Scientist: This site mixes an exposed strand edge with nonpolar patches and charged side chains, so a binder has to make up for the water it displaces from polar groups. The target is a UPF0033 domain-containing protein from Pseudomonadota, and the binder is a nanobody.

The target sequence is: MSLDSIPCDLFVDISGTDCAVPFSKLNDAIKVLQPGQTLMAVSKKQALQNDIPAFCRQRQLQMVEQGEIDGQFYFLLKLQSE

The starting nanobody is: EVQLVESGGGLVQPGRSLTLSCAASGQTISLSWVGWYRQAPGKQRELVAAITYRRTYYADSVKGRFTISRDNAKNSIYLQMNSLRPEDTALYYCAISELYIVSGFRAIPDPYWGQGTQVTVSS

Predicted complex (target, then binder):
């Protein structure tokens, strides 16, 4: 399965993010994400596998799917329904 | 800081070809949205071609004539422009963004820009 086969509305590359500034790119993406849309965040860094779920809980985001394809760690996110 | 340096523009006759190059630094292009825009005098800037990890896009006016490509090892982006027409005359900008709309092939917010390279197609 390749990243190309996973549908999404917005895409953000978060590969360059350290733990100290990891989520500024995600925050920018969330500002433009609309209800019903999905955001795919992708990183080459394994360490984010724990950080992104915590980020989602703090920001009221739903993690629809996460995984790894070809060394790329991806996180499929959407706004929680309210 | 992200820096983009475009090159390869010039004056050419209709029907000829040019290859534009863009060298990127400060940002790895492999997962990014990368595009070429152009702006003719008196017109709005328009997206000509874009390439992402997933797909390529071409404006209808250039389909079949222009080809966008990238070299991840050199962190560089190219636009091959064939069968050039006078209406292709414009300042061409390379652009890169980490965040984009997948279906529209549009960087959001505004991408990082180079200073541009002039392409003039005239007899």
């Amino acid at each position: 399965m390749s990243l190309d086969s996973i549908p999404c509305d917005l895409f953000v590359d978060i590969s360059g993010t350290d733990c100290a500034v990891p989520f500024s790119k995600l925050n920018d993406a969330i500002k433009v994400l609309q209800p019903g849309q999905t955001l795919m965040a992708v990183s080459k860094k394994q360490a984010l596998q724990n950080d992104i779920p915590a980020f989602c809980r703090q920001r009221q985001l739903q993690m629809v799917e996460q995984g790894e394809i070809d060394g790329q760690f991806y996180f499929l996110l959407k706004l929680q329904s309210e | 800081e992200v820096q983009l340096v475009e090159s390869g523009g010039g004056l050419v006759q209709p029907g000829r070809s040019l290859t534009l190059s863009c060298a990127a630094s400060g940002q790895t292009i492999s997962l990014s949205w990368v595009g070429w825009y152009r702006q003719a005098p008196g017109k709005q800037r328009e997206l000509v071609a874009a390439i992402t990890y997933r797909r390529t896009y071409y404006a209808d006016s250039v389909k079949g004539r222009f080809t966008i490509s990238r070299d991840n090892a050199k962190n560089s982006i190219y636009l091959q422009m064939n069968s050039l027409r006078p209406e292709d005359t414009a300042l061409y900008y390379c652009a890169i963004s980490e965040l984009y709309i997948v279906s529209g092939f549009r960087a959001i917010p505004d991408p990082y820009w180079g200073q541009g390279t002039q392409v003039t197609v005239s007899s």

How do the two meet?

Colleague: Every structure and outcome here is a computational prediction, with nothing measured. Numbering runs sequentially along each chain, without an antibody scheme. The binder's CDR3 loop lies along the target's strand edge, with Glu98, Tyr100 and Val102 making backbone hydrogen bonds to target Asp13, Phe11 and Asp9, respectively. CDR1 reaches target Val42 and Lys44, while CDR2 meets the helix carrying target Leu3 and Asp4.

Scientist: What does the binder edit Leu99Val do in CDR3?

Colleague: It is expected to make little difference, so the start remains the running best. Leucine touches target Val12 on the strand and Asp28 and Ala29 on a helix. The shorter valine loses target Asp28, but binder Pro109 picks up that contact, which may compensate.

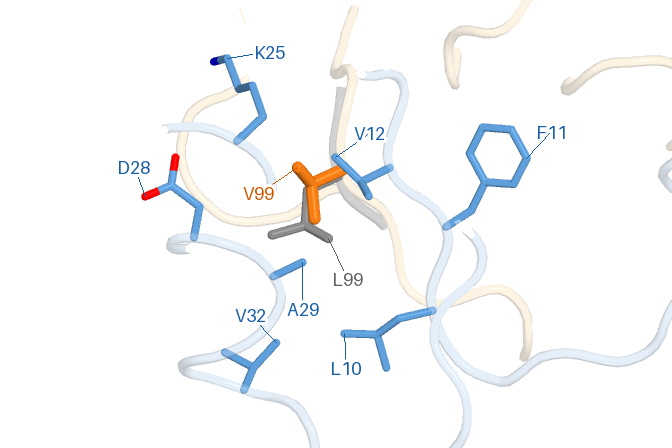
Leu99Val is shown with the old side chain gray, the new one orange and target residues blue, including Val12, Asp28 and Ala29. Dashes in these pictures mark polar contacts in a single prediction; some don't hold up in repeat predictions, and the text doesn't count them.

Scientist: And Ile101Trp, further along the loop?

Colleague: That is expected to help, and the variant becomes the running best. Isoleucine only grazes target Asp9, whereas tryptophan lies against target Asp9, Leu10, Val32 and Gln37. Binder Leu99 also gains target Leu10, though binder Arg54 and Glu98 lose some contact. The broad indole ring probably covers surface that isoleucine cannot reach.

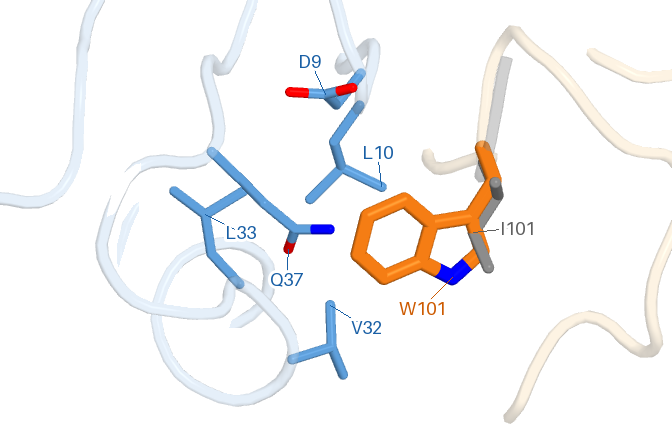
Ile101Trp is shown with target Asp9, Leu10, Val32, Leu33 and Gln37.

Scientist: What about Leu99Asp together with Tyr100Asn?

Colleague: The pair is expected to hurt badly and is dropped. In the running best, Leu99 touches target Leu10, Val12 and Ala29, and Tyr100 rests on target Phe11. The variant cannot be placed reliably, so its contacts are unknown. Small polar side chains plausibly suit this nonpolar surface poorly, but neither edit can be blamed alone.

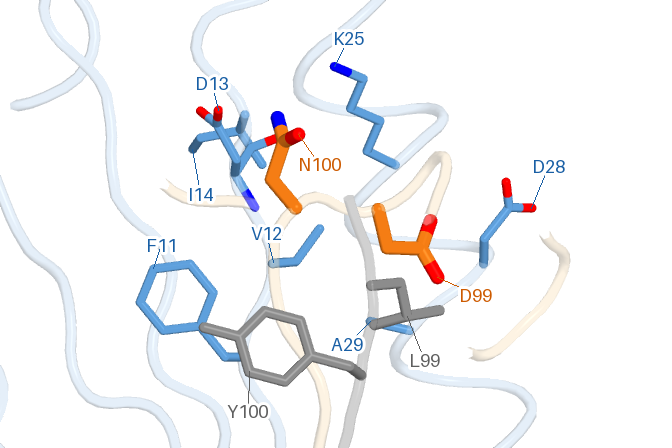
Leu99Asp and Tyr100Asn are laid onto the earlier design's pose, near target Phe11, Val12 and Ala29.

Scientist: How does Arg54His fare in CDR2?

Colleague: No real change is expected, and Arg54 stays. Arginine hydrogen-bonds to the backbone of target Leu3 and Ile6 and touches Asp4. Histidine gives up those bonds and sits against target Asp4 and Phe11, perhaps an even trade.

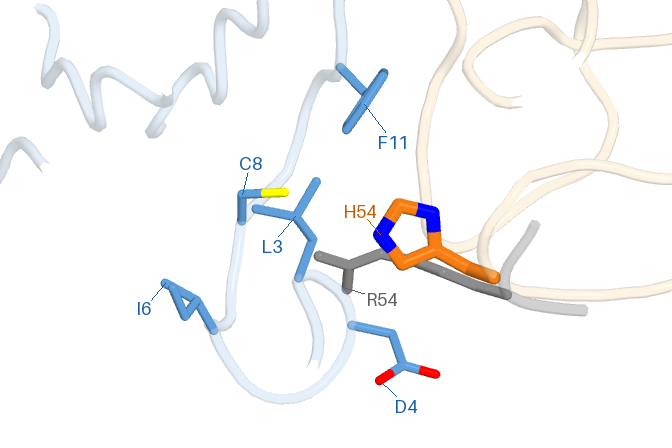
Arg54His appears beside target Leu3, Asp4, Ile6 and Phe11.

Scientist: Back in CDR3, what does Val102Lys do?

Colleague: It is expected to hurt, so valine is kept. Valine nestles against target Cys8, Asp9 and Leu10. Lysine retains the backbone pairing and adds hydrogen bonds to the backbone of target Asp4 and Ile6, but loses the close fit against Asp9 and Leu10. Binder Arg54 also loses contacts with target Leu3 and Asp4. The new bonds may not repay the cost of confining a long, charged side chain.

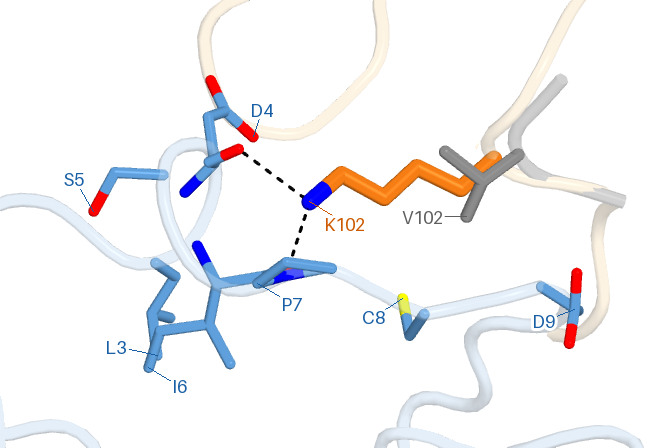
Val102Lys is drawn with target Asp4, Ile6, Cys8 and Asp9.

Scientist: What happens with Tyr53Leu in CDR2?

Colleague: Predicted binding stays about level, and the running best keeps tyrosine. Its ring touches target Leu3 and Asp4, while leucine touches target Leu3 and Phe11. Either seems to supply enough nonpolar surface here.

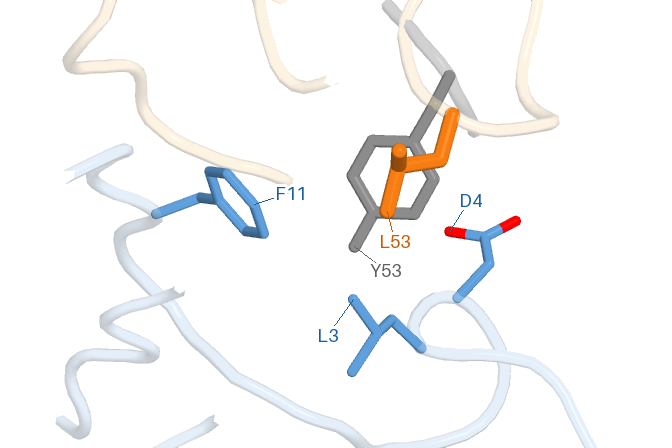
Tyr53Leu is shown near target Leu3, Asp4 and Phe11.

Scientist: And Leu99Met?

Colleague: It is expected neither to help nor to hurt, so Leu99 remains. Methionine keeps leucine's contacts with target Leu10, Val12 and Ala29 and also reaches Asp28. A flexible nonpolar chain apparently fills the space between strand and helix about as well.

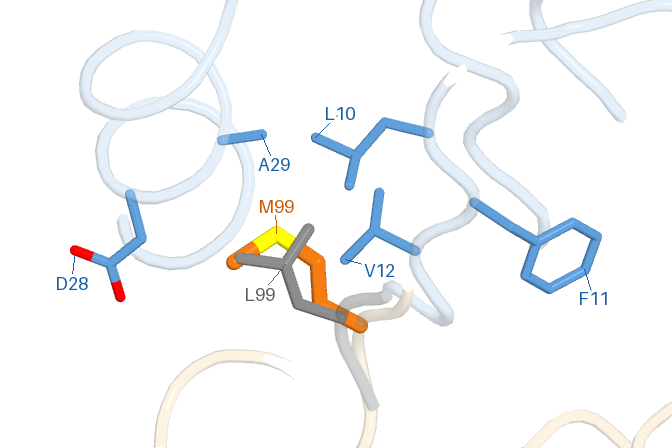
Leu99Met appears among target Leu10, Val12, Asp28 and Ala29.

Scientist: What if Arg54Leu comes with Glu98Asp?

Colleague: Together they are expected to change little, and neither is carried forward. Leu54 replaces arginine's hydrogen bonds with simple contact against target Leu3 and Asp4. Asp98 keeps glutamate's backbone bond to target Asp13 and its salt bridge to target Lys25, though its negative charge sits close to that of Asp13. The separate effects could be small or could cancel.

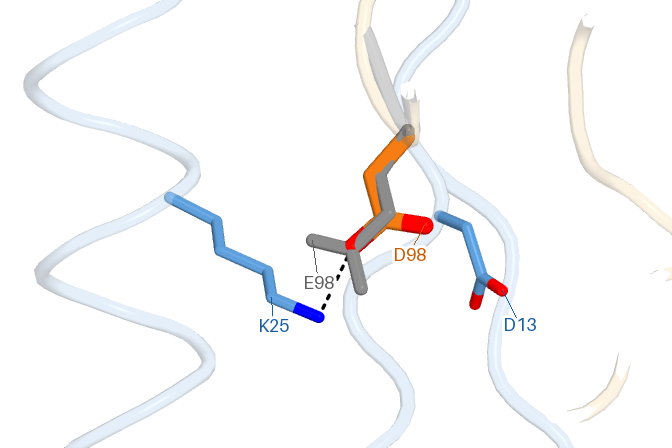
Glu98Asp is drawn with target Asp13 and Lys25.

Scientist: How about Glu98Trp?

Colleague: The expected effect is neutral, leaving the running best as it is. Tryptophan loses the salt bridge but lies against target Val12 and Lys25, and the backbone bond to target Asp13 persists. Either the new contact compensates or the bridge contributes little.

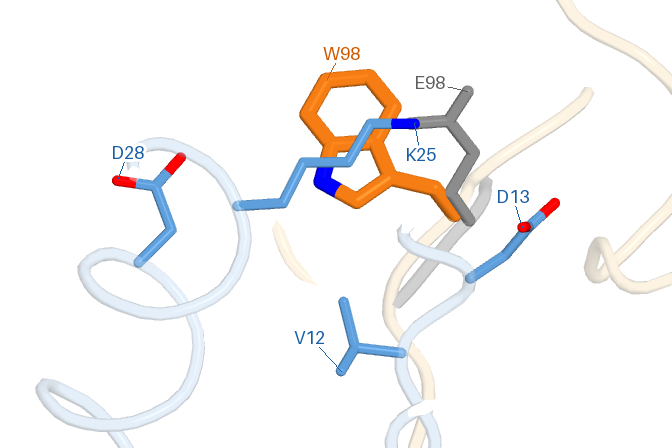
Glu98Trp is shown beside target Val12, Asp13, Lys25 and Asp28.

Scientist: And Glu98Gln?

Colleague: This variant is expected to bind about equally well, so Glu98 stays. Glutamine keeps the backbone bond and exchanges the salt bridge for a hydrogen bond to target Lys25. Meanwhile binder Arg54 gains a salt bridge to target Asp4 and loses its bond to target Leu3. A negative charge at binder position 98 appears dispensable.

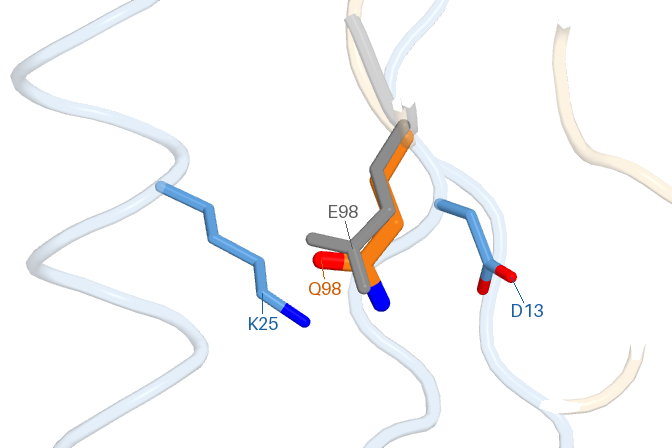
Glu98Gln appears with target Asp13 and Lys25.

Scientist: What comes of Tyr53Arg with Tyr100Met?

Colleague: That combination is expected to hurt and is set aside. Arg53 still touches target Leu3, adds Phe11 and forms a salt bridge with Asp4. Met100 keeps both the backbone bond and the contact with target Phe11, while binder Arg54 loses its bond to target Leu3. These contacts do not clearly explain the decline. Losing aromatic rings may matter, but the edits cannot be separated.

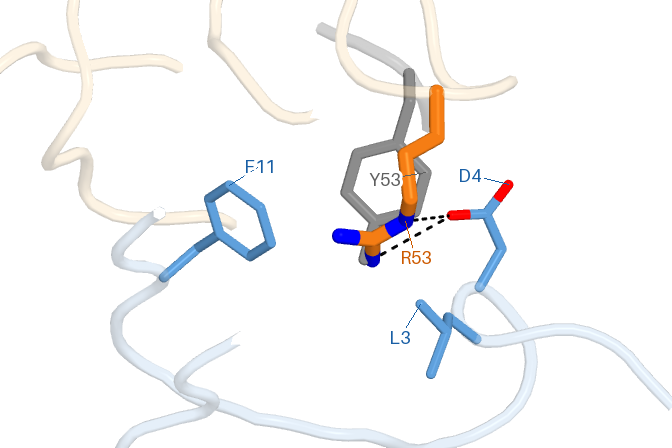
Tyr53Arg is drawn near target Leu3, Asp4 and Phe11.

Scientist: What does Glu98Arg do?

Colleague: Arginine is expected to help, and it joins Trp101 in the running best. The salt bridge switches from target Lys25 to target Asp13, with the backbone pairing intact. Arginine also hydrogen-bonds to the backbone of target Asp13 and Ser15 and lies against Val21 and Lys25. Since glutamine and tryptophan remove the negative charge without benefit, the gain probably comes from this added polar network.

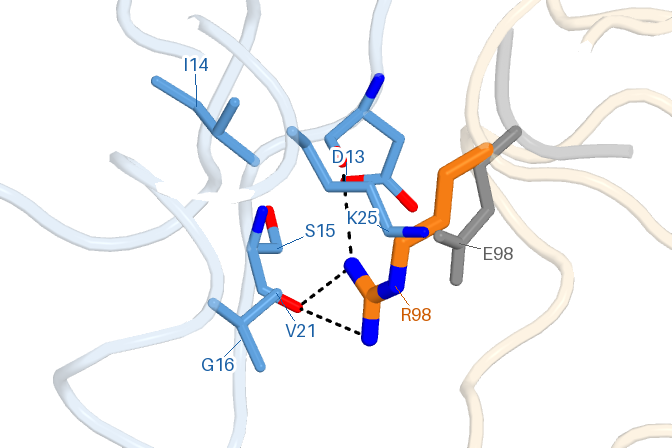
Glu98Arg is shown with target Asp13, Ser15, Val21 and Lys25.

Scientist: And Val102Arg?

Colleague: It is expected to hurt, so Val102 stays. Arginine keeps valine's backbone bond and contact with target Asp9, adds Cys8 and Phe11, and bonds to the backbone of target Asp4. Elsewhere CDR1 and CDR2 gain contacts, while binder Arg98 loses target Val21. The contacts alone do not explain the result, though partly burying a charge may be costly, as with lysine.

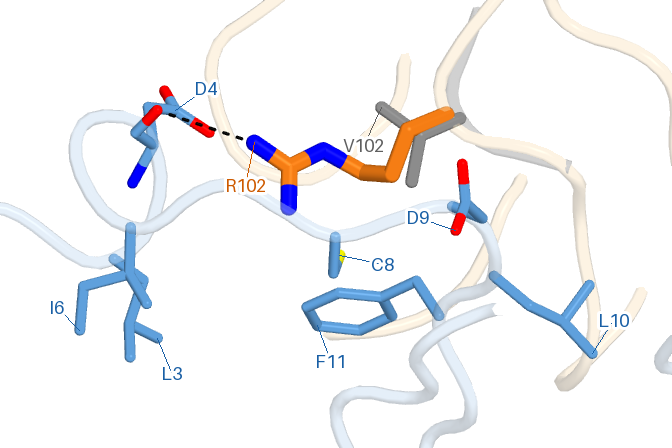
Val102Arg appears beside target Asp4, Cys8, Asp9 and Phe11.

Scientist: How do Tyr100Phe and Pro109Ile fare together in CDR3?

Colleague: They are expected to help, and both enter the running best. Phe100 lacks tyrosine's hydroxyl but keeps its backbone bond and contact with target Phe11. Pro109 has no consistent partner, whereas Ile109 touches target Val32, taking over from binder Ile108. Binder Asp110 also comes near target Asp28, a possible repulsion. A better nonpolar fit or a change in loop shape could explain the gain, but neither edit can take the credit alone.

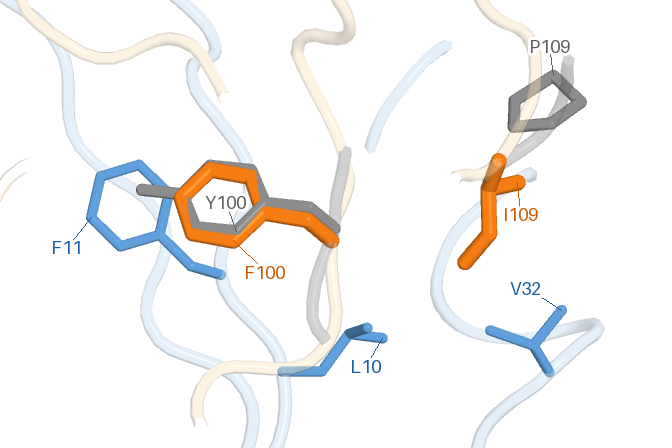
Tyr100Phe and Pro109Ile are drawn with target Leu10, Phe11 and Val32.

Scientist: What does Leu99Val do in this background?

Colleague: Here it is expected to hurt, and leucine is retained. Valine keeps target Leu10, Val12 and Ala29 but loses Asp28. In the starting design, where the same edit is neutral, binder Pro109 picks up that contact, and here nothing does. That may be the difference, suggesting that tolerance for a shorter side chain depends on its neighbours.

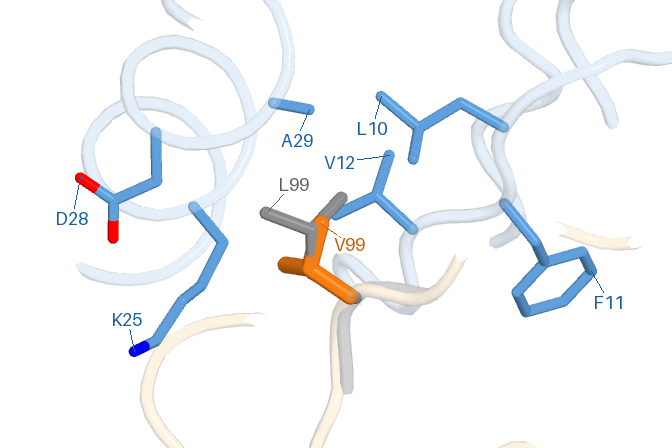
Leu99Val is shown among target Leu10, Val12, Asp28 and Ala29.

Scientist: And Val102Arg on this running best?

Colleague: The edit is again expected to hurt and is not kept. Arginine preserves the backbone pairing and contact with target Cys8 and Asp9, trades target Leu10 for Phe11, and bonds to the backbone of target Asp4 and Ile6. Compact, uncharged valine seems to suit this spot better despite those extra bonds.

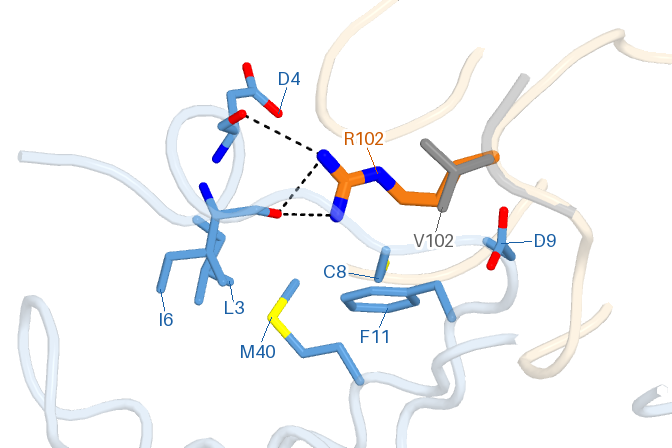
Val102Arg is drawn near target Asp4, Ile6, Cys8, Asp9 and Phe11.

Scientist: Which design is best overall?

Colleague: The one carrying Glu98Arg, Tyr100Phe, Ile101Trp and Pro109Ile. Together these edits are expected to help greatly relative to the start, and the interface is modelled with confidence.

Its sequence is: EVQLVESGGGLVQPGRSLTLSCAASGQTISLSWVGWYRQAPGKQRELVAAITYRRTYYADSVKGRFTISRDNAKNSIYLQMNSLRPEDTALYYCAISRLFWVSGFRAIIDPYWGQGTQVTVSS

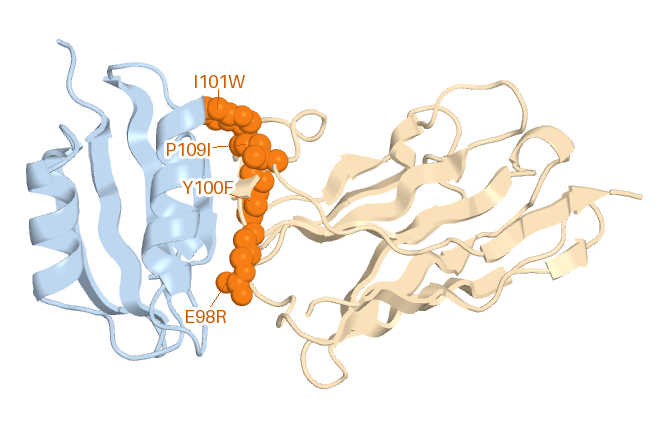
The whole final complex is shown with the target pale blue, the binder pale orange and the side chains that differ from the start as orange spheres.

Scientist: So what does this target want from a binder?

Colleague: The predictions favor a CDR3 whose backbone at positions 98, 100 and 102 pairs with target Asp13, Phe11 and Asp9. On that frame they favor arginine at 98 to engage target Asp13 and Ser15, a nonpolar chain as long as leucine or methionine at 99, and tryptophan at 101 to cover target Leu10 and Val32. Binder Phe100 and Ile109 are favored as a pair, and compact valine is preferred at 102. Binder Ser30 and Leu31 add contacts around target Lys44, though no variant tests them, and CDR2 tolerates leucine at 53 or histidine at 54.

The predictions disfavor long, positively charged side chains at binder position 102, valine at 99 in the final loop, and Arg53 combined with Met100. Most of all, they disfavor putting small polar residues at 99 and 100 together, against the target's nonpolar surface.